# A minibinder on the helices of a phosphotransferase

Let's begin with a phenylalanine. It stands out from a helix of our target, the lichenan-specific phosphotransferase enzyme IIA component from Clostridium, and two helices of an 85-residue minibinder gather around it. Every structure and binding effect here is predicted by computer, not measured in a laboratory.

Here is the target: MEGMELIAFNIISNVGTAKSMGIQALIKGRGGNVEEAEKLLEDASVFMREGHKSHAQLIQEEAKGNKQELSLILMHAEDQLMASEIILSLAKEILYMQKEINDLKKK

And here is the starting binder: MNIYETFIPALKYFNEAGILPPDQYEEFIELFENGTPDEIFEKLEELIKEYQEKKFEDPENFELLKDFADILIAFYLLIKKEKNQ

The predicted pose of the binder on its target:
């Protein structure tokens, strides 16, 4: 079983990177670089998927009865995962809206 | 190089995003390949202090700098625990 610090690092590293990529995608889309924004969101989903895999390991260990100690870093891994998931979901919707606005401007 | 495999993709992204300067990125890669655990630990302490201050100095990049600083802190805590074991 991997240590809790390693699991927390894997979650935070992956979902933190995905969150940052989502924010950058919105900046790129606002600037007219929609194709680059879409690639960033696509790449961010890879990081997000890895973060979820690491989080699932933690849940599986708790389900087996392997009690995890509560720590600030583990709590941060949880809050970052939730924040990143929401940011990426909203970024996809906002980028879609940016694309429609750009198309309307062309008409 | 198990924990290293997770960290390298993040380092690469933040370098490409302009958050981690090329010289710091290359220095990290060098330390992972050739550095001692103590050298890596000391570099992390230095960078955490730098980025904790930097995020407040650059409001436009606050979220990216914060996310990167949080990754550095999580890695530092992991290395600190393994060093003490």
């Amino acid at each position: 079983m991997e240590g809790m610090e390693l699991i927390a690092f894997n979650i935070i590293s992956n979902v933190g990177t995905a969150k940052s990529m989502g924010i950058q995608a919105l900046i790129k889309g606002r600037g007219g670089n929609v194709e680059e924004a879409e690639k960033l969101l696509e790449d961010a989903s890879v990081f997000m998927r890895e973060g979820h895999k690491s989080h699932a390991q933690l849940i599986q260990e708790e389900a087996k009865g392997n009690k995890q100690e509560l720590s600030l870093i583990l709590m941060h891994a949880e809050d970052q995962l939730m924040a990143s998931e929401i940011i990426l979901s909203l970024a996809k919707e906002i980028l879609y809206m940016q694309k429609e606005i750009n198309d309307l401007k062309k008409k | 190089m198990n924990i290293y495999e997770t960290f390298i993709p993040a380092l690469k992204y933040f370098n490409e995003a302009g958050i981690l300067p090329p010289d710091q990125y290359e220095e990290f890669i060098e330390l992972f390949e050739n550095g001692t655990p103590d050298e890596i630990f000391e570099k992390l302490e230095e960078l955490i202090k730098e980025y904790q201050e930097k995020k407040f100095e650059d409001p436009e990049n606050f979220e990216l700098l914060k996310d990167f600083a949080d990754i550095l802190i999580a890695f530092y805590l992991l290395i600190k625990k393994e060093k003490n074991q």

That phenylalanine is the target's Phe9. The binder's first and fourth helices run past it toward target Thr17, Lys19 and Ser20. We make each variant by mutating the best binder so far, which I'll call the template.

## The amino terminus and the middle of the interface

Our first variant, p.Met1Ser + p.Ile3Pro, is worth a look, because it improves predicted binding. Met1 has no lasting partner, whereas serine hydrogen-bonds to target Glu2. Pro3 keeps isoleucine's contact with target Leu6 and adds Phe9. Serine and proline both suit the start of a helix, so either could be helping. This becomes our template.

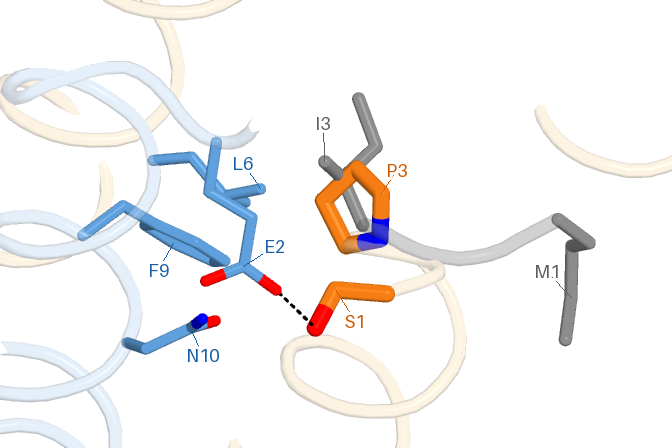
Here are p.Met1Ser + p.Ile3Pro, old side chains gray and new ones orange, with target Glu2, Leu6, Phe9 and Asn10 in blue. In every panel, a dashed line is a polar contact in that particular model; the text follows the consensus of the predictions, so the two can differ.

The modelled interaction between the target and the p.Phe14Ile + p.Lys66Ala variant suffers badly, and no reliable complex emerges. In the template, Phe14 rests on target Thr17 and Ser20, while Lys66 only grazes target His76 and Gln80. I suspect the missing ring, though we can't separate the mutations.

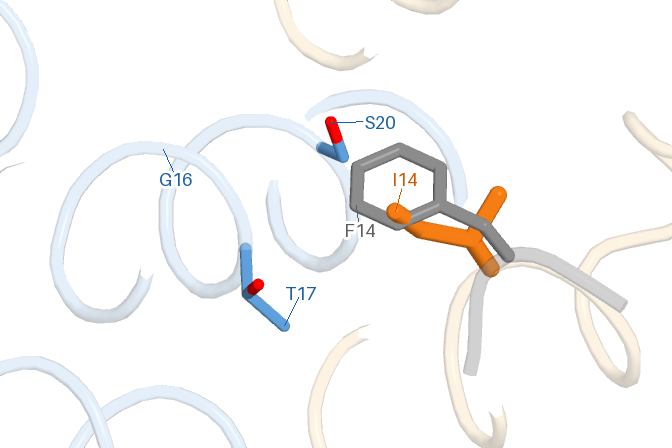
We see p.Phe14Ile beside target Gly16, Thr17 and Ser20.

As for p.Asp67Gln + p.Phe75Val, predicted binding falls sharply, leaving the binder's placement uncertain. Asp67 normally forms a salt bridge with target Lys19 and hydrogen-bonds to Ser20 and Gln80, while binder Phe75 meets target Phe9. Glutamine lacks the charge and valine the reach, and either loss could matter.

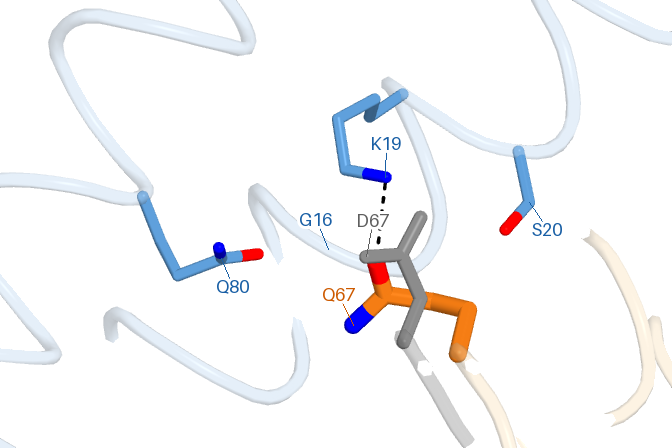
This is p.Asp67Gln among target Lys19, Ser20 and Gln80.

## Along the first helix

With p.Tyr13Pro + p.Phe14Tyr, computed binding weakens greatly, and we get no trustworthy arrangement. Both original rings lie against target Thr17 and Ser20, with Tyr13 also reaching target Met21. Proline removes a ring and may distort the helix, while the new hydroxyl next door may be hard to accommodate.

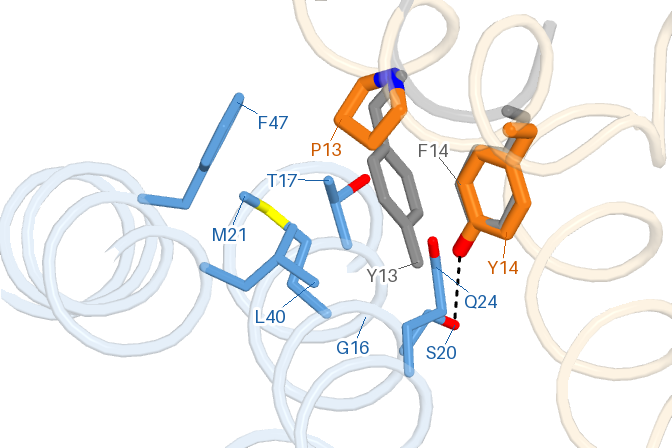
Target Thr17, Ser20 and Met21 accompany p.Tyr13Pro + p.Phe14Tyr.

Modelling suggests that, with p.Phe7Tyr + p.Pro9Lys, the binder loses much of its affinity. The two positions still touch target Phe9 and Phe47, respectively. Elsewhere, binder Tyr13 gains a hydrogen bond to target Ser20, but Thr6 loses its bond to target Asn10, and Asp67 its bonds to target Ser20 and Gln80. Perhaps the more polar side chains shift how the binder sits.

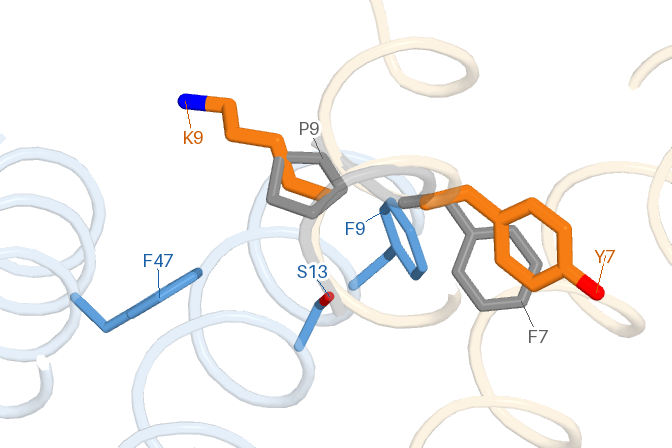
Here p.Phe7Tyr + p.Pro9Lys appear with target Phe9, Ser13 and Phe47.

Against the template, the p.Tyr13Pro + p.Glu50Ile variant loses on predicted affinity. Proline touches target Thr17, Met21 and Phe47, but gives up tyrosine's packing against Ser20 and its hydrogen bonds to the target backbone. Position 50, on the binder's third helix, stays out of contact, so proline is the likelier cause.

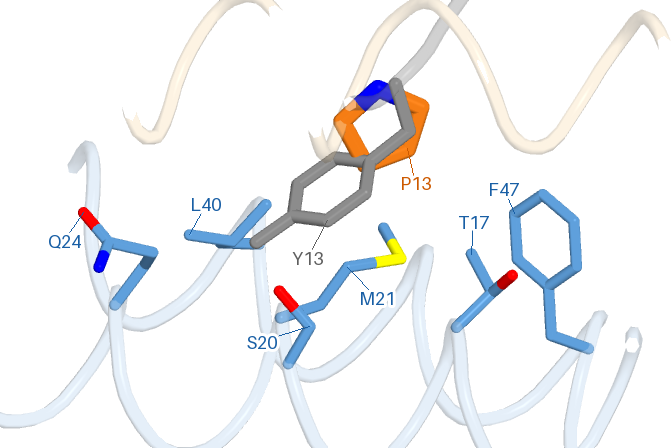
We see p.Tyr13Pro near target Thr17, Met21 and Phe47.

Now look at p.Tyr13Phe, which improves predicted binding. The ring still covers target Thr17, Ser20 and Met21, and now reaches Leu40. The hydrogen bonds to the target backbone disappear with the hydroxyl, so I infer that they don't repay the cost of taking that group out of water. Phe13 joins the template.

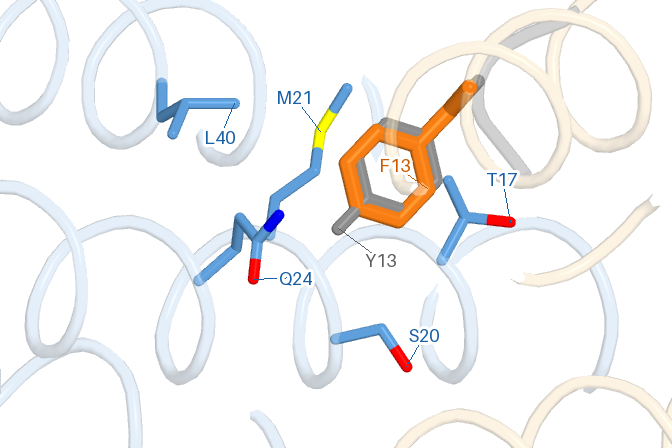
This is p.Tyr13Phe with target Thr17, Ser20, Met21 and Leu40.

The computed interaction between the target and the p.Tyr4Ala + p.Pro9Lys variant is essentially unaffected. Neither residue at position 4 engages the target, and lysine takes over proline's contact with target Phe47. Binder Thr6 again loses its hydrogen bond to target Asn10, which suggests that bond is dispensable. We keep the existing template.

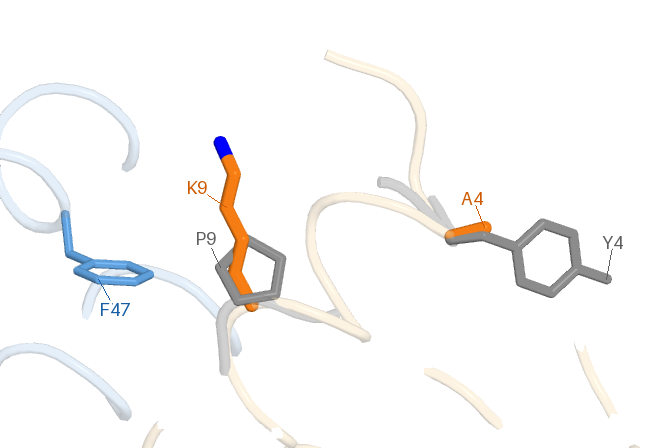
Target Phe47 is drawn with p.Tyr4Ala + p.Pro9Lys.

## Around the target's Lys19 and Ser20

On the matter of p.Phe13Ser + p.Asp70Gln, predicted binding suffers severely, with no convincing docked structure. Serine is too small to cover the ring's patch around target Ser20. Binder Asp70 normally hydrogen-bonds to target His76, and glutamine changes both its length and its charge. Both helices may therefore lose their footing.

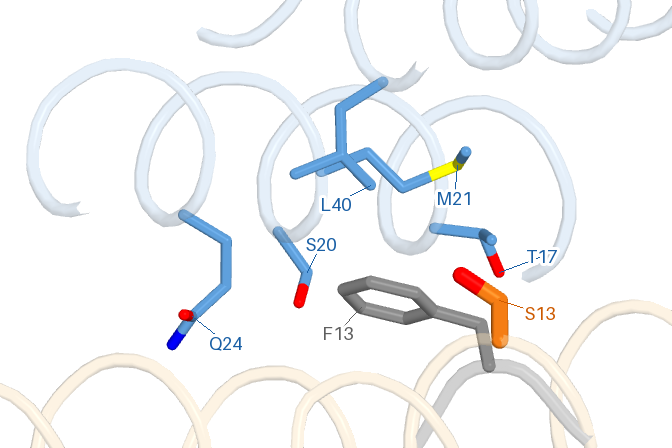
Here is p.Phe13Ser beside target Thr17, Ser20 and Met21.

With p.Asp67Glu, modelled binding weakens. Glutamate keeps the salt bridge to target Lys19 and the hydrogen bond to Gln80, and it touches Gly16, but the bond to Ser20 goes. The charge is unchanged, so the extra methylene probably spoils the fit to this polar cluster.

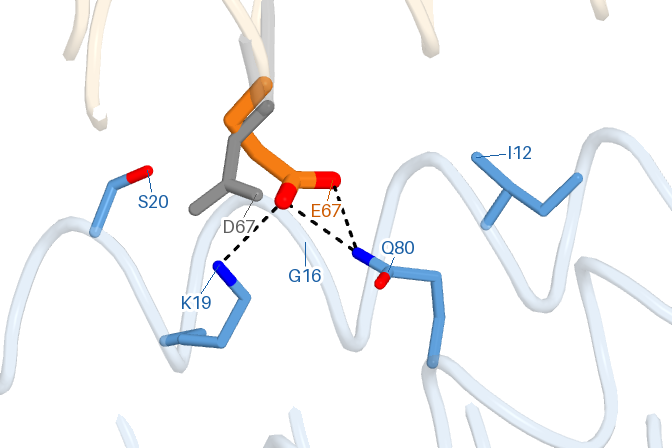
We see p.Asp67Glu among target Gly16, Lys19, Ser20 and Gln80.

Modelling suggests that, with p.Pro9Lys + p.Phe13Tyr, the binder loses affinity. Lys9 stays on target Phe47, while tyrosine recovers its backbone hydrogen bonds and lets go of target Leu40. This agrees with the preference for phenylalanine, although lysine may contribute.

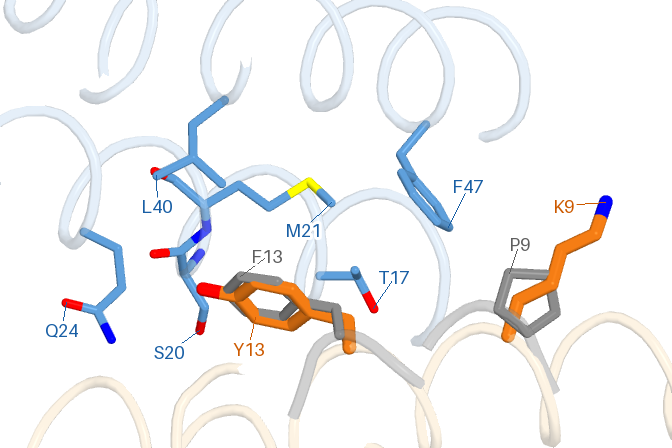
Target Ser20, Met21, Leu40 and Phe47 accompany p.Pro9Lys + p.Phe13Tyr.

## The fourth helix beside the target's Phe9

Against the template, the p.Phe75Leu variant loses on computed affinity. Leucine still meets target Phe9, but binder Pro3 loses touch with that ring. New contacts near target Gly16 and Thr17 apparently don't compensate. A broad aromatic side chain seems to fit here better than a branched one.

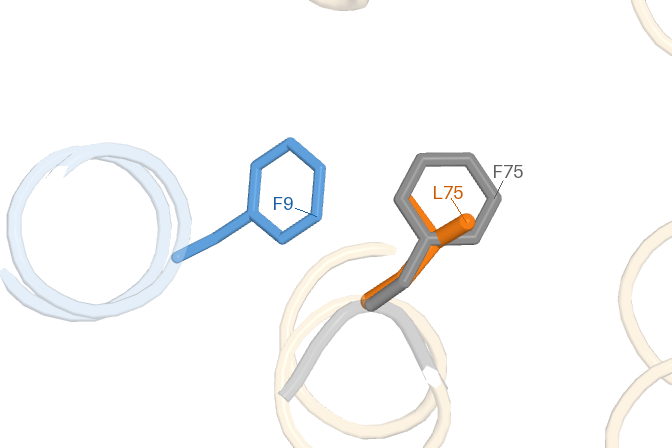
This is p.Phe75Leu next to target Phe9.

Next comes p.Pro37Leu + p.Leu78Val, which improves modelled binding. Valine touches the same target residues as Leu78: Glu5, Leu6 and Phe9. Position 37, in the binder's third helix, has no steady partner before or after. The contacts don't explain this gain, and we carry both mutations into the template.

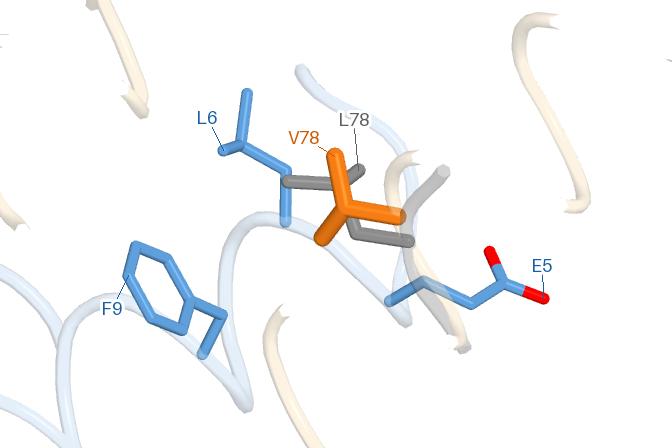
Here is p.Leu78Val with target Glu5, Leu6 and Phe9.

## Flanking the target's Ser13 and Thr17

The predicted interaction between the target and the p.Phe13Asn + p.Lys81Thr variant suffers heavily. Asparagine touches target Thr17 and hydrogen-bonds to Ser20, but loses the ring's contact with Met21. Threonine merely brushes target Glu5, where lysine makes a salt bridge. Lost packing and lost charge pairing may both count.

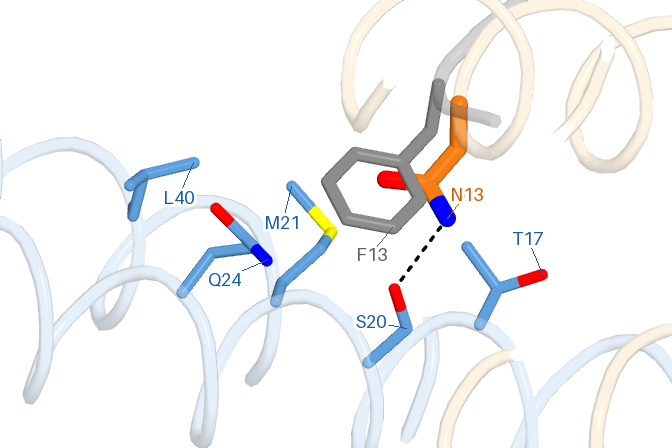
We see p.Phe13Asn near target Thr17, Ser20 and Met21.

As for p.Phe14Ser + p.Ile71Met, computed binding suffers. Serine abandons the ring's contacts with target Thr17 and Ser20. Methionine keeps target Ser13 but trades Ile12 for Gly16 and Thr17, and binder Asp67 loses its hydrogen bonds. The longer side chain may be drifting toward the vacated space without making up for the ring.

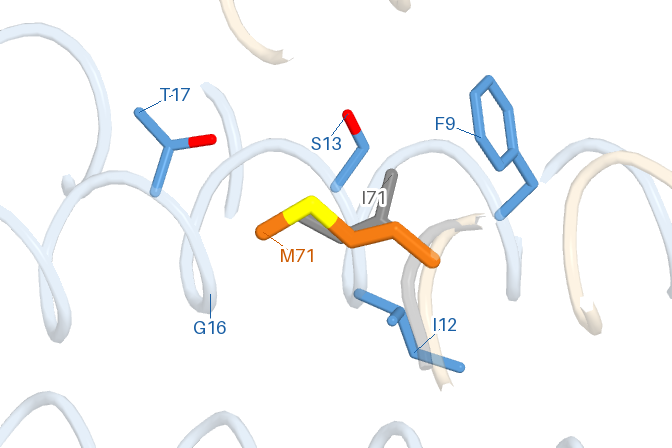
This is p.Ile71Met among target Ile12, Ser13, Gly16 and Thr17.

With p.Phe7Val + p.Phe13Tyr, predicted binding weakens drastically. Valine still contacts target Phe9, and tyrosine keeps its ring contacts while bonding to the backbone of target Ser20, so the contacts explain little. The earlier return to tyrosine costs less, which hints that shrinking Phe7 adds to the damage.

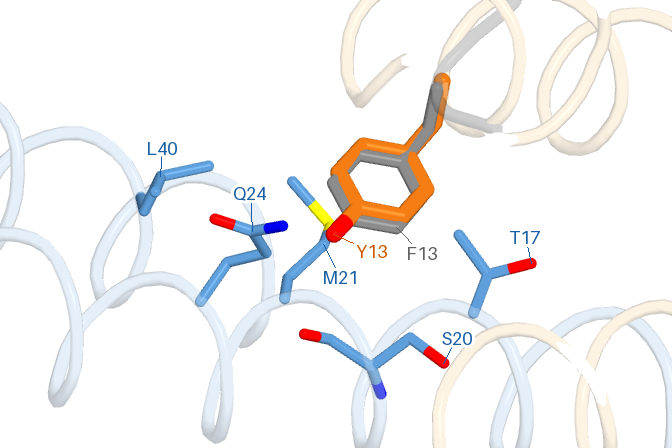
Target Thr17, Ser20 and Met21 are drawn with p.Phe13Tyr.

Modelling suggests that, with p.Ala10Tyr + p.Lys66Ser, the binder loses a great deal of affinity. Where alanine only skims the surface, tyrosine presses on target Ser13, Asn14, Thr17 and Phe47, adding hydrogen bonds. Ser66 sits clear of the target. Meanwhile, binder Ser1 loses hydrogen bonds and Thr6 leaves target Phe9, so the added bulk may lever the first helix away.

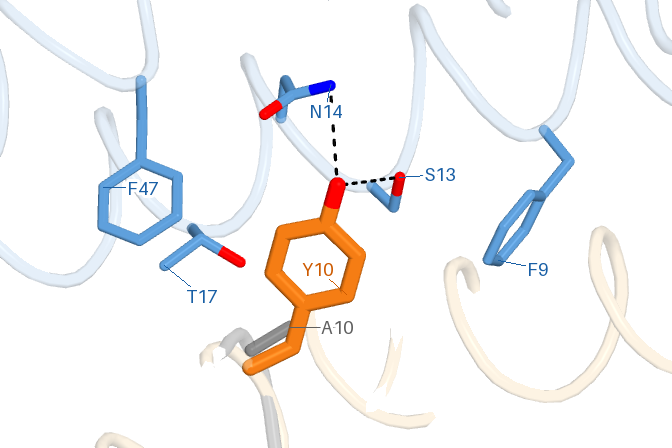
Here is p.Ala10Tyr beside target Ser13, Asn14, Thr17 and Phe47.

Against the template, the p.Ile71Arg variant loses by a wide margin on predicted affinity, and can't be placed with confidence. Isoleucine nestles against target Ile12 and Ser13 in the middle of the interface, where a long, charged side chain probably finds neither room nor a countercharge.

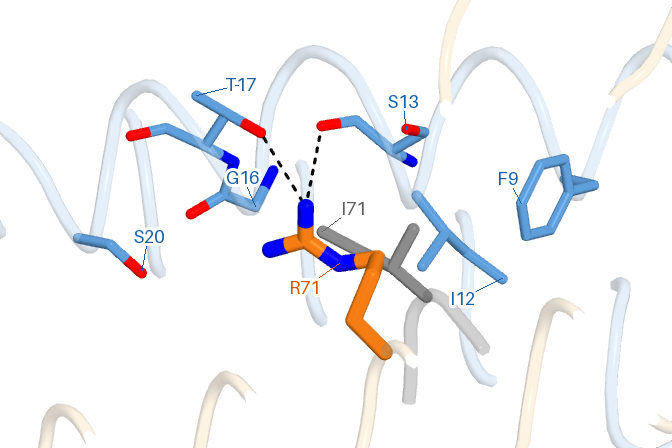
We see p.Ile71Arg with target Phe9, Ile12, Ser13 and Thr17.

## The interface as a whole

Our best design carries p.Met1Ser + p.Ile3Pro + p.Tyr13Phe + p.Pro37Leu + p.Leu78Val. It is predicted to bind far better than the start, with a confidently modelled interface.

Here is its sequence: SNPYETFIPALKFFNEAGILPPDQYEEFIELFENGTLDEIFEKLEELIKEYQEKKFEDPENFELLKDFADILIAFYLVIKKEKNQ

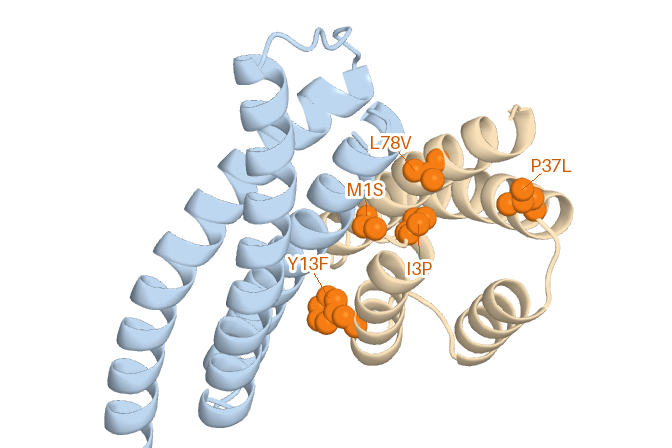
The whole complex shows the target in pale blue and the binder in pale orange, with side chains that differ from the start as orange spheres.

So what does this target want? Around its Phe9, the predictions favor nonpolar packing, with phenylalanine over leucine at binder position 75 and probably a plain ring at position 7. Over its Thr17, Ser20 and Met21, they favor binder Phe13 and, on evidence from paired mutations, Phe14. Against its Ile12, they favor the compact, uncharged Ile71.

The target's Lys19, Ser20 and Gln80 appear to suit a short acid, binder Asp67. The favored design also pairs Asp70 with target His76 and Lys81 with target Glu5, and holds binder Ser1, Pro3 and Val78 near the target's amino terminus, though none of these is tested alone.

The predictions argue against arginine at binder position 71, a longer acid at 67, proline or polar groups at 13 and, probably, bulk at 10. On this surface, they tend to reward a close fit more than an extra hydrogen bond.